The target was the translation initiation factor eIF4E from Aspergillus.

Target sequence: MSVPKLHVNDQSPIRDDNSPTQKATESPSSSTRKSLHQNILGKLRPLPLQYHWTVWYDKHSESTEYDNRLYVLHEDVADIATFYRVYNNYPWDKIRLRDSVHIFRKGVRPVWEDPENLKGGCWKFRVPKNKAQEFFHEIAILCMANEFQAALEKEHDHVLGVSTSVRFNSHMISVWNKMGANERSIKILERTIIDRLSPELRPTSSGSNSYFYKRHDENDGYQEAVAASVSH

Starting nanobody, numbered sequentially: QVQLQESGGGLVQAGGSLRLSCAASGTTISINDAGWYRQAPGKEREFVATISPEGTTNYADSVKGRFTISRDNAKNTVYLQMNSLKPEDTAVYYCAVDEWYNADKIYWGQGTQVTVSS

All structures and binding changes here were predicted by a computer model, not measured.

## Round 1: Y101D and N102D

In the nanobody's CDR3, Y101 lay against target F212, and both Y101 and N102 made backbone hydrogen bonds with target K214. Relative to the starting design, the first reference, Y101D with N102D was predicted to bind worse.

D102 kept its bond, but D101 retained only the F212 contact. A small, charged side chain may have been a poor partner for that aromatic ring. Neither swap was kept.

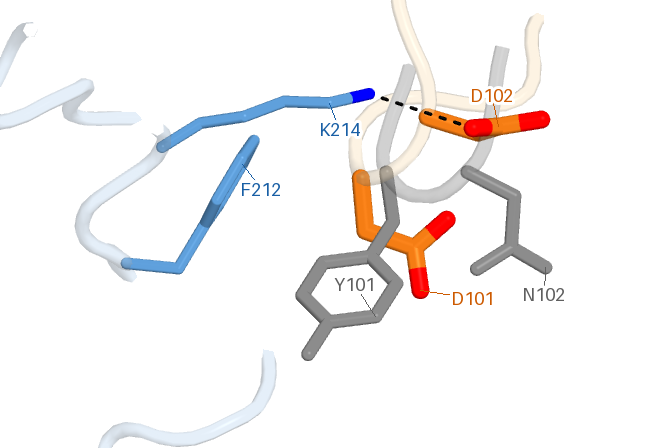
Y101D and N102D near target F212 and K214, with old side chains gray, new ones orange and target residues blue. Throughout, dashed lines are the polar contacts of just the one model drawn; some don't hold up in repeat predictions, and the text doesn't count them.

## Round 2: D33V and A103R

D33 in CDR1 formed a salt bridge with target R126, hydrogen-bonded to N169 and touched F168, while A103 in CDR3 grazed target K214 and D220. The binder bearing D33V and A103R was predicted to engage the target about as tightly as the reference, which stayed in place.

V33 rested against R126 and F168, and R103 only brushed D220. Nonpolar contact may have made up for the lost polar bonds.

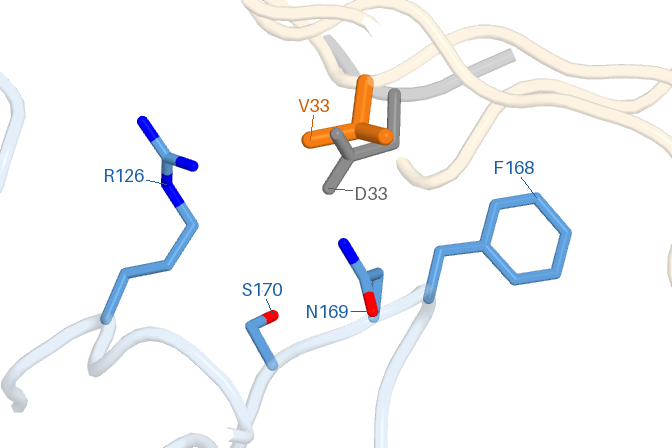
D33V beside target R126, F168, N169 and S170.

## Round 3: P53F and D98G

P53 in CDR2 leaned on target R126. D98 in CDR3 paired with target R167 and hydrogen-bonded to the F168 backbone. Here P53F and D98G sharply lowered predicted binding, and both were dropped.

The model could not place this binder reliably. Glycine cannot supply aspartate's side-chain bonds, a plausible cause, though the bulky F53 may have contributed.

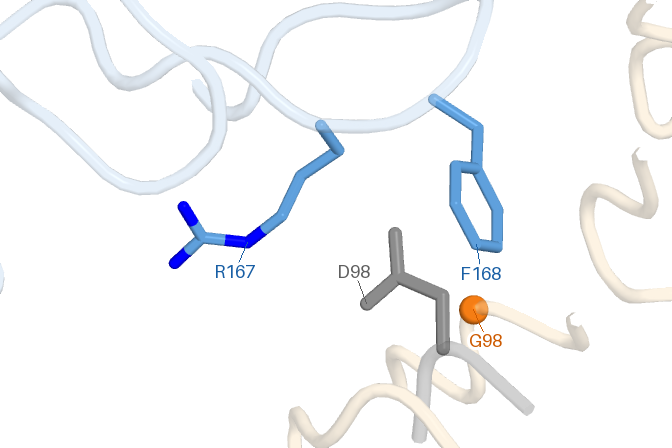
D98G next to target R167 and F168.

## Round 4: D33N and D98E

Binder D33 and D98 formed salt bridges with target R126 and R167, respectively. Placed in the reference, D33N and D98E shifted computed binding very unfavorably and were discarded.

No trustworthy pose emerged to explain it. Since round 2 had tolerated a neutral residue at 33, suspicion fell on glutamate's extra length at 98, but that swap was not tested alone.

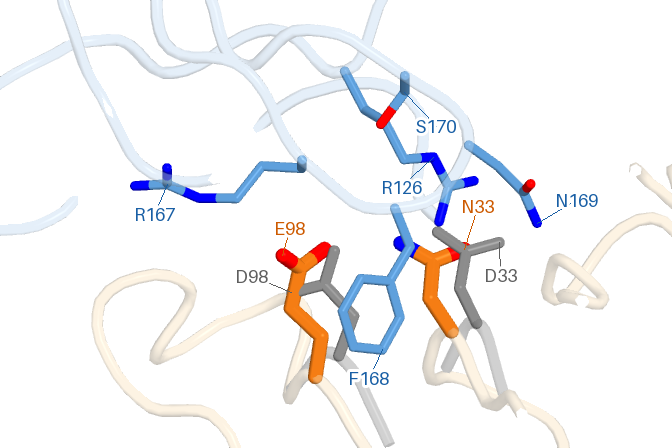
D98E and D33N among target R126, R167, F168, N169 and S170.

## Round 5: P53L and W100Y

Binder P53 touched target R126, while W100 in CDR3 spread across target R126, M172, N209, S210 and F212. Given P53L and W100Y, the binder was expected to bind better, and it became the new reference.

L53 reached N209 as well as R126, Y100 settled against R126 and M172, and binder W108 picked up target L97. Tyrosine may have suited this partly polar patch by being smaller yet still aromatic, or leucine's added reach may have helped.

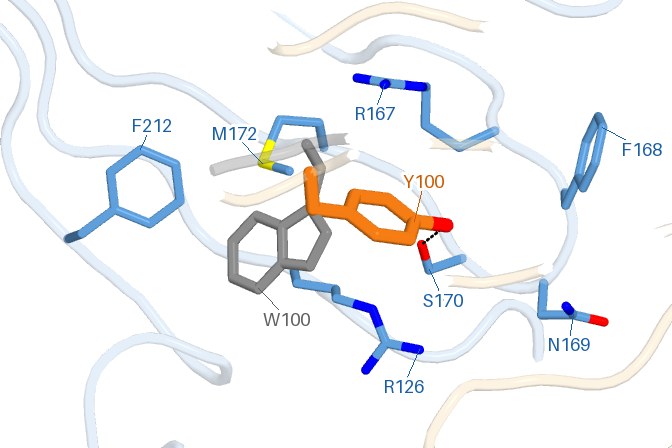
W100Y with surrounding target residues, including R126, M172 and F212.

## Round 6: L53W and Y100K

The newly installed L53 and Y100 shared target R126 and touched N209 and M172, respectively. The takeaway for L53W with Y100K was that predicted binding deteriorated badly, so the reference stood.

W53 found no lasting contact, while K100 touched N209 and made a backbone hydrogen bond with R126. Binder D33 and E54 lost their salt bridges to R126, although D98 gained one. A positive charge beside that arginine, or the extra bulk at 53, may have upset the arrangement.

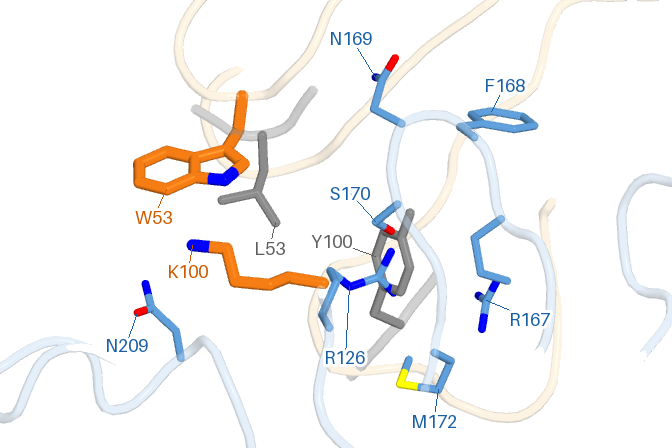
Y100K and L53W with target residues including R126, M172 and N209.

## Round 7: D33A and L53E

Binder D33 bonded with target R126 and N169, and L53 lay against R126 and N209. Relative to the reference, D33A with L53E was predicted to bind far worse, and neither was retained.

The predicted complex was too uncertain to read. Alanine may have offered neither aspartate's bonds nor valine's bulk, and glutamate may have fitted poorly despite the nearby arginine.

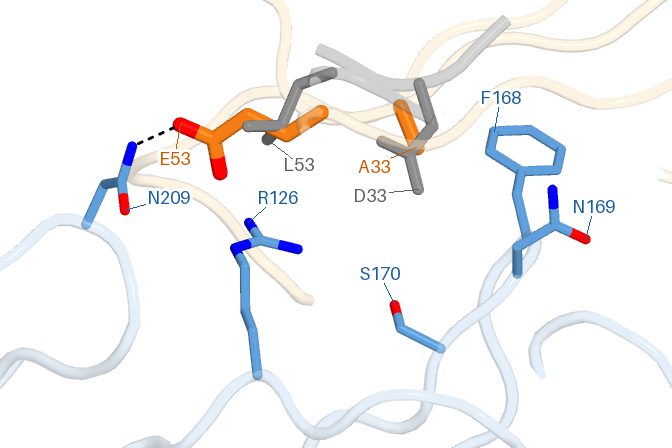
D33A and L53E near target R126, F168, N169, S170 and N209.

## Round 8: T50A and A96V

T50 in CDR2 and A96 in CDR3 both touched target F168, and T50 also hydrogen-bonded to target N169. The binder bearing T50A and A96V was predicted to engage the target more tightly and took over as the reference.

Both new residues met F168, and A50 still touched N169 without the bond. Framework F47 joined them at F168 as binder D33 lost touch with it. Together, the swaps probably gave the aromatic ring a snugger, more hydrophobic seat.

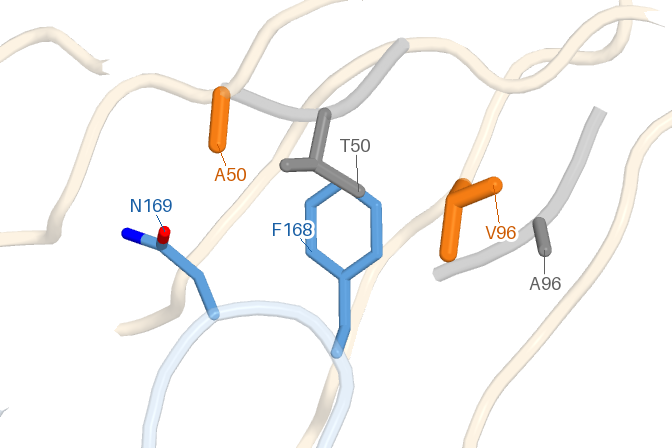
T50A and A96V around target F168 and N169.

## Round 9: L53P and A103S

Binder L53 now rested on target R126, and A103 had no consistent partner. Here L53P and A103S raised predicted binding, and both were carried into the new reference.

The restored proline only skimmed R126, and S103 just reached target K214. Elsewhere, binder K105 gained a salt bridge to target D220 and binder D33 a hydrogen bond to target N169, while E54 and D104 each lost a salt bridge. These mixed changes did not clearly explain the gain.

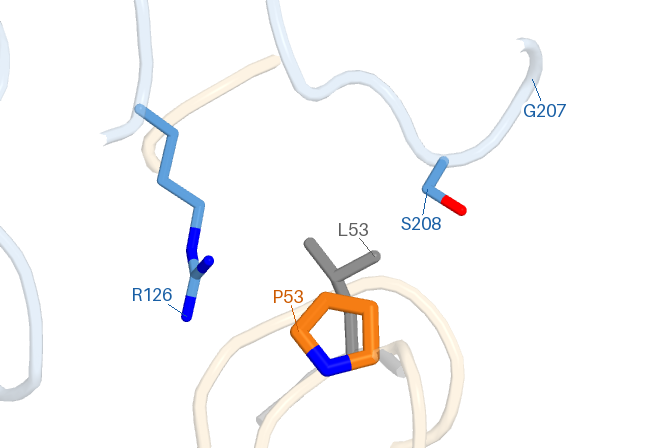
L53P beside target R126, G207 and S208.

## Round 10: V96A and S103F

Binder V96 sat against target F168, while S103 lightly touched target K214. Introduced into the reference, V96A and S103F shifted modelled binding strongly for the worse and were left behind.

A96 still met F168 and F103 grazed target D220, but binder K105 lost its salt bridge to D220. Looser packing around F168 or an awkward ring at 103 could have been responsible.

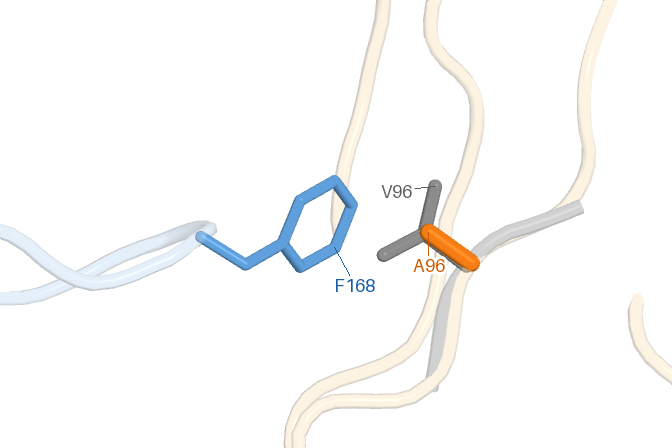
V96A next to target F168.

## Round 11: A50T and Y100F

Binder A50 touched target F168 and N169, and Y100 now contacted target R126, R167, M172, N209 and F212. Given A50T and Y100F, the binder was expected to bind much worse, leaving the reference unchanged.

T50 regained its hydrogen bond to N169, but binder F47 came away from F168. F100 no longer reached R167 or N209. Threonine may have crowded the seat for F168, and tyrosine's hydroxyl may have mattered among its polar neighbors.

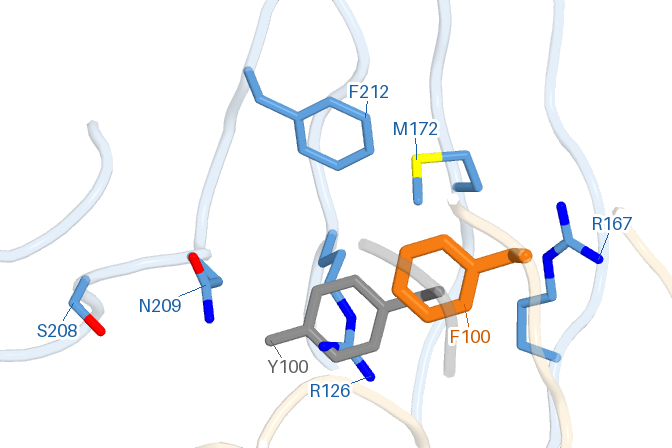
Y100F among target R126, R167, M172, S208, N209 and F212.

## Round 12: E54S and D104W

E54 in CDR2 brushed target R126 and S208. D104 in CDR3 formed a salt bridge with target R167 and a backbone hydrogen bond with R98. For E54S with D104W, the upshot was a steep deterioration in predicted binding, and both were dropped.

S54 made no stable contact, and W104 lay across target K124, R167 and M172. Binder D98 also lost its bond to the target F168 backbone. A large neutral ring was probably a poor substitute for an acid in this basic patch.

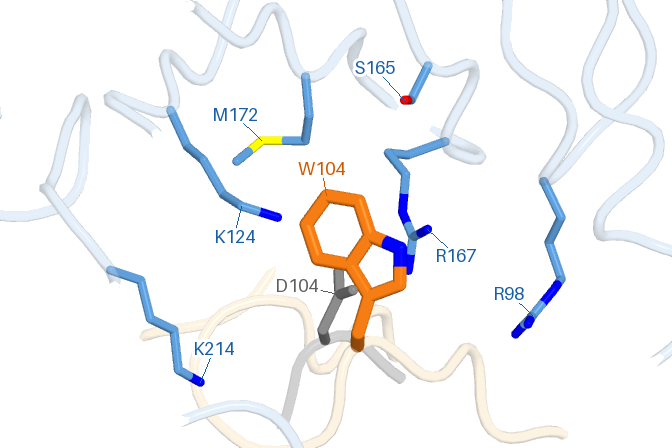
D104W with target residues including R98, K124, R167 and M172.

## Round 13: V96A and D104E

Binder V96 supported target F168, while D104 held target R167 and R98. Compared with the reference, V96A with D104E was predicted to bind worse and was not adopted.

A96 kept touching F168. E104 formed salt bridges with target K124 and K214 instead of R167, which it held through a backbone hydrogen bond. The choice of partner may have mattered more than added charge pairs, though losing valine could also explain the decline.

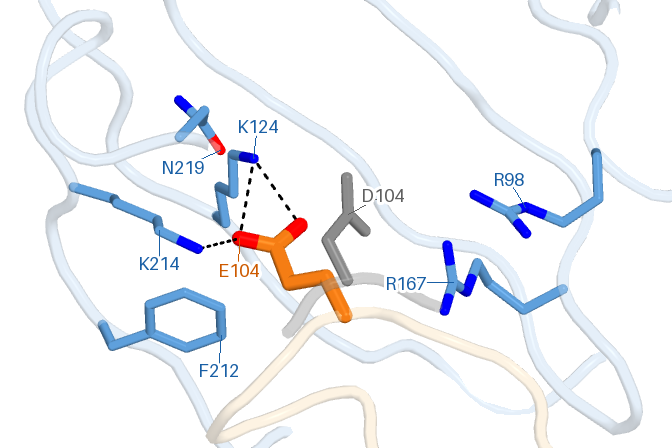
D104E with target residues including K124, R167, F212 and K214.

## Round 14: D98F and Y100N

Binder D98 gripped target R167 and the F168 backbone, and Y100 covered the patch around target M172. The binder bearing D98F and Y100N was predicted to engage far less tightly than the reference, so it was set aside.

The nanobody shifted on the target. F98 met target L97, R98 and F168, N100 hydrogen-bonded to target R98 and R167, and binder D33 lost its hold on target R126 and N169. The original pair had probably helped fix the binding orientation.

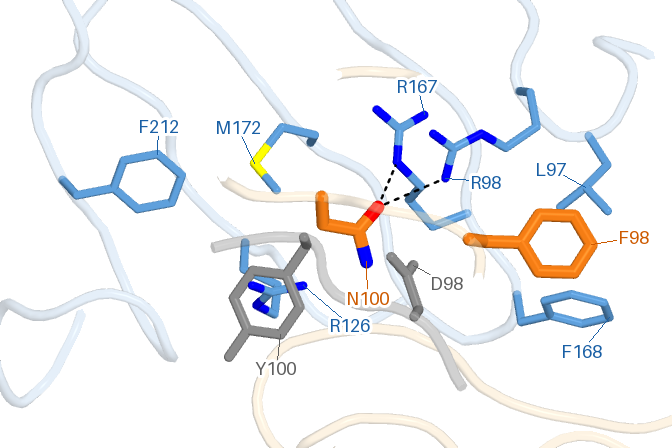
Y100N and D98F with target residues including L97, R98, R167 and F168.

## Round 15: A50Y and V96Y

Binder A50 and V96 both lay against target F168, with A50 also touching N169. Placed in the reference, A50Y and V96Y caused a large unfavorable shift in computed binding, and neither was kept.

Y96 still met F168, but Y50 touched only N169, and binder D98 lost its bond to the F168 backbone. Two tyrosines probably overfilled the space that the target's ring needed.

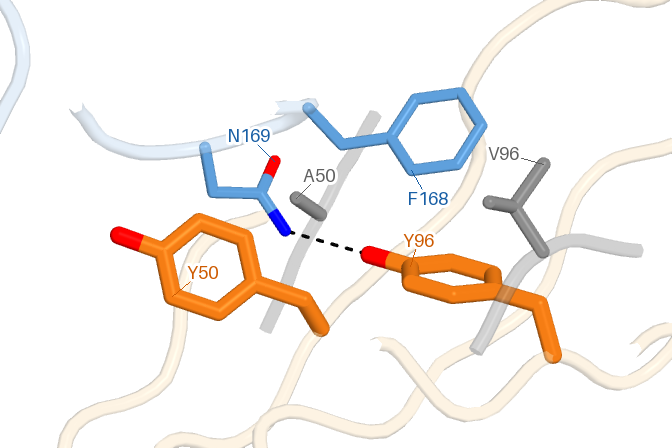
A50Y and V96Y around target F168 and N169.

## Round 16: D33Y and D98G

Binder D33 bonded with target R126 and N169, and D98 with target R167 and F168. Given D33Y and D98G, the binder was predicted to bind far worse, and the reference remained.

There was no dependable structure to inspect. Every design that replaced D98 had fared very poorly, which suggested that it was an anchor, although another swap always came with it.

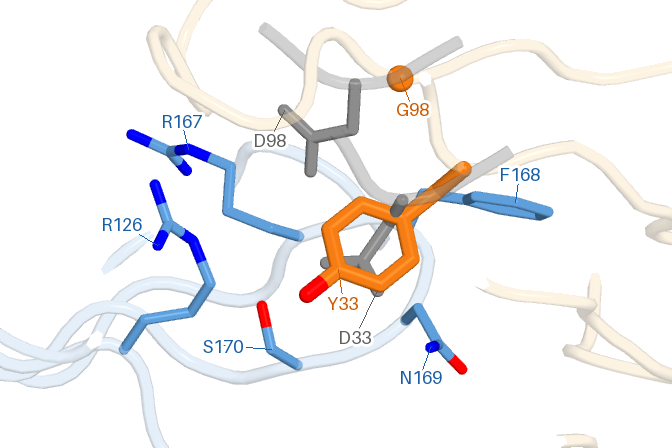
D33Y and D98G among target R126, R167, F168, N169 and S170.

## What the predictions favored

The best design came from round 9. It carried T50A, A96V, W100Y and A103S, and was predicted to bind far better than the start, with a confidently modelled interface.

Final sequence: QVQLQESGGGLVQAGGSLRLSCAASGTTISINDAGWYRQAPGKEREFVAAISPEGTTNYADSVKGRFTISRDNAKNTVYLQMNSLKPEDTAVYYCVVDEYYNSDKIYWGQGTQVTVSS

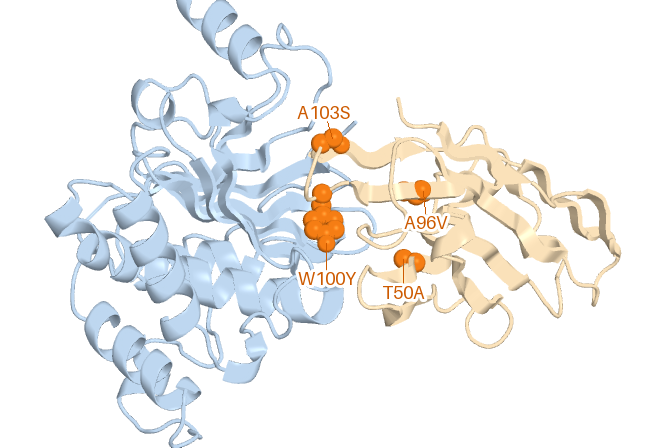
The final complex, with the target pale blue, the binder pale orange and side chains that differ from the start as orange spheres.

The predictions favored a hydrophobic seat for target F168, built from binder Y37 and F47, a small alanine at 50 and a valine at 96. Around it, they favored short acids facing the target's arginines: D98 and D104 at R167, and D33 at R126, although valine was tolerated at 33 in one pairing.

Aromatic side chains suited the neighboring surface, with binder Y100 spanning target R126, M172 and F212, and Y101 also resting on F212. Positions 53 and 103 made little contact, and compact proline and serine served well there.

Because the swaps came in pairs, these individual preferences remain inferences. Taken together, the predictions argued against replacing or lengthening D98 and D104, giving up the tyrosines at 100 and 101, placing large rings at 53 or 103, and crowding target F168 with bulk at 50 and 96.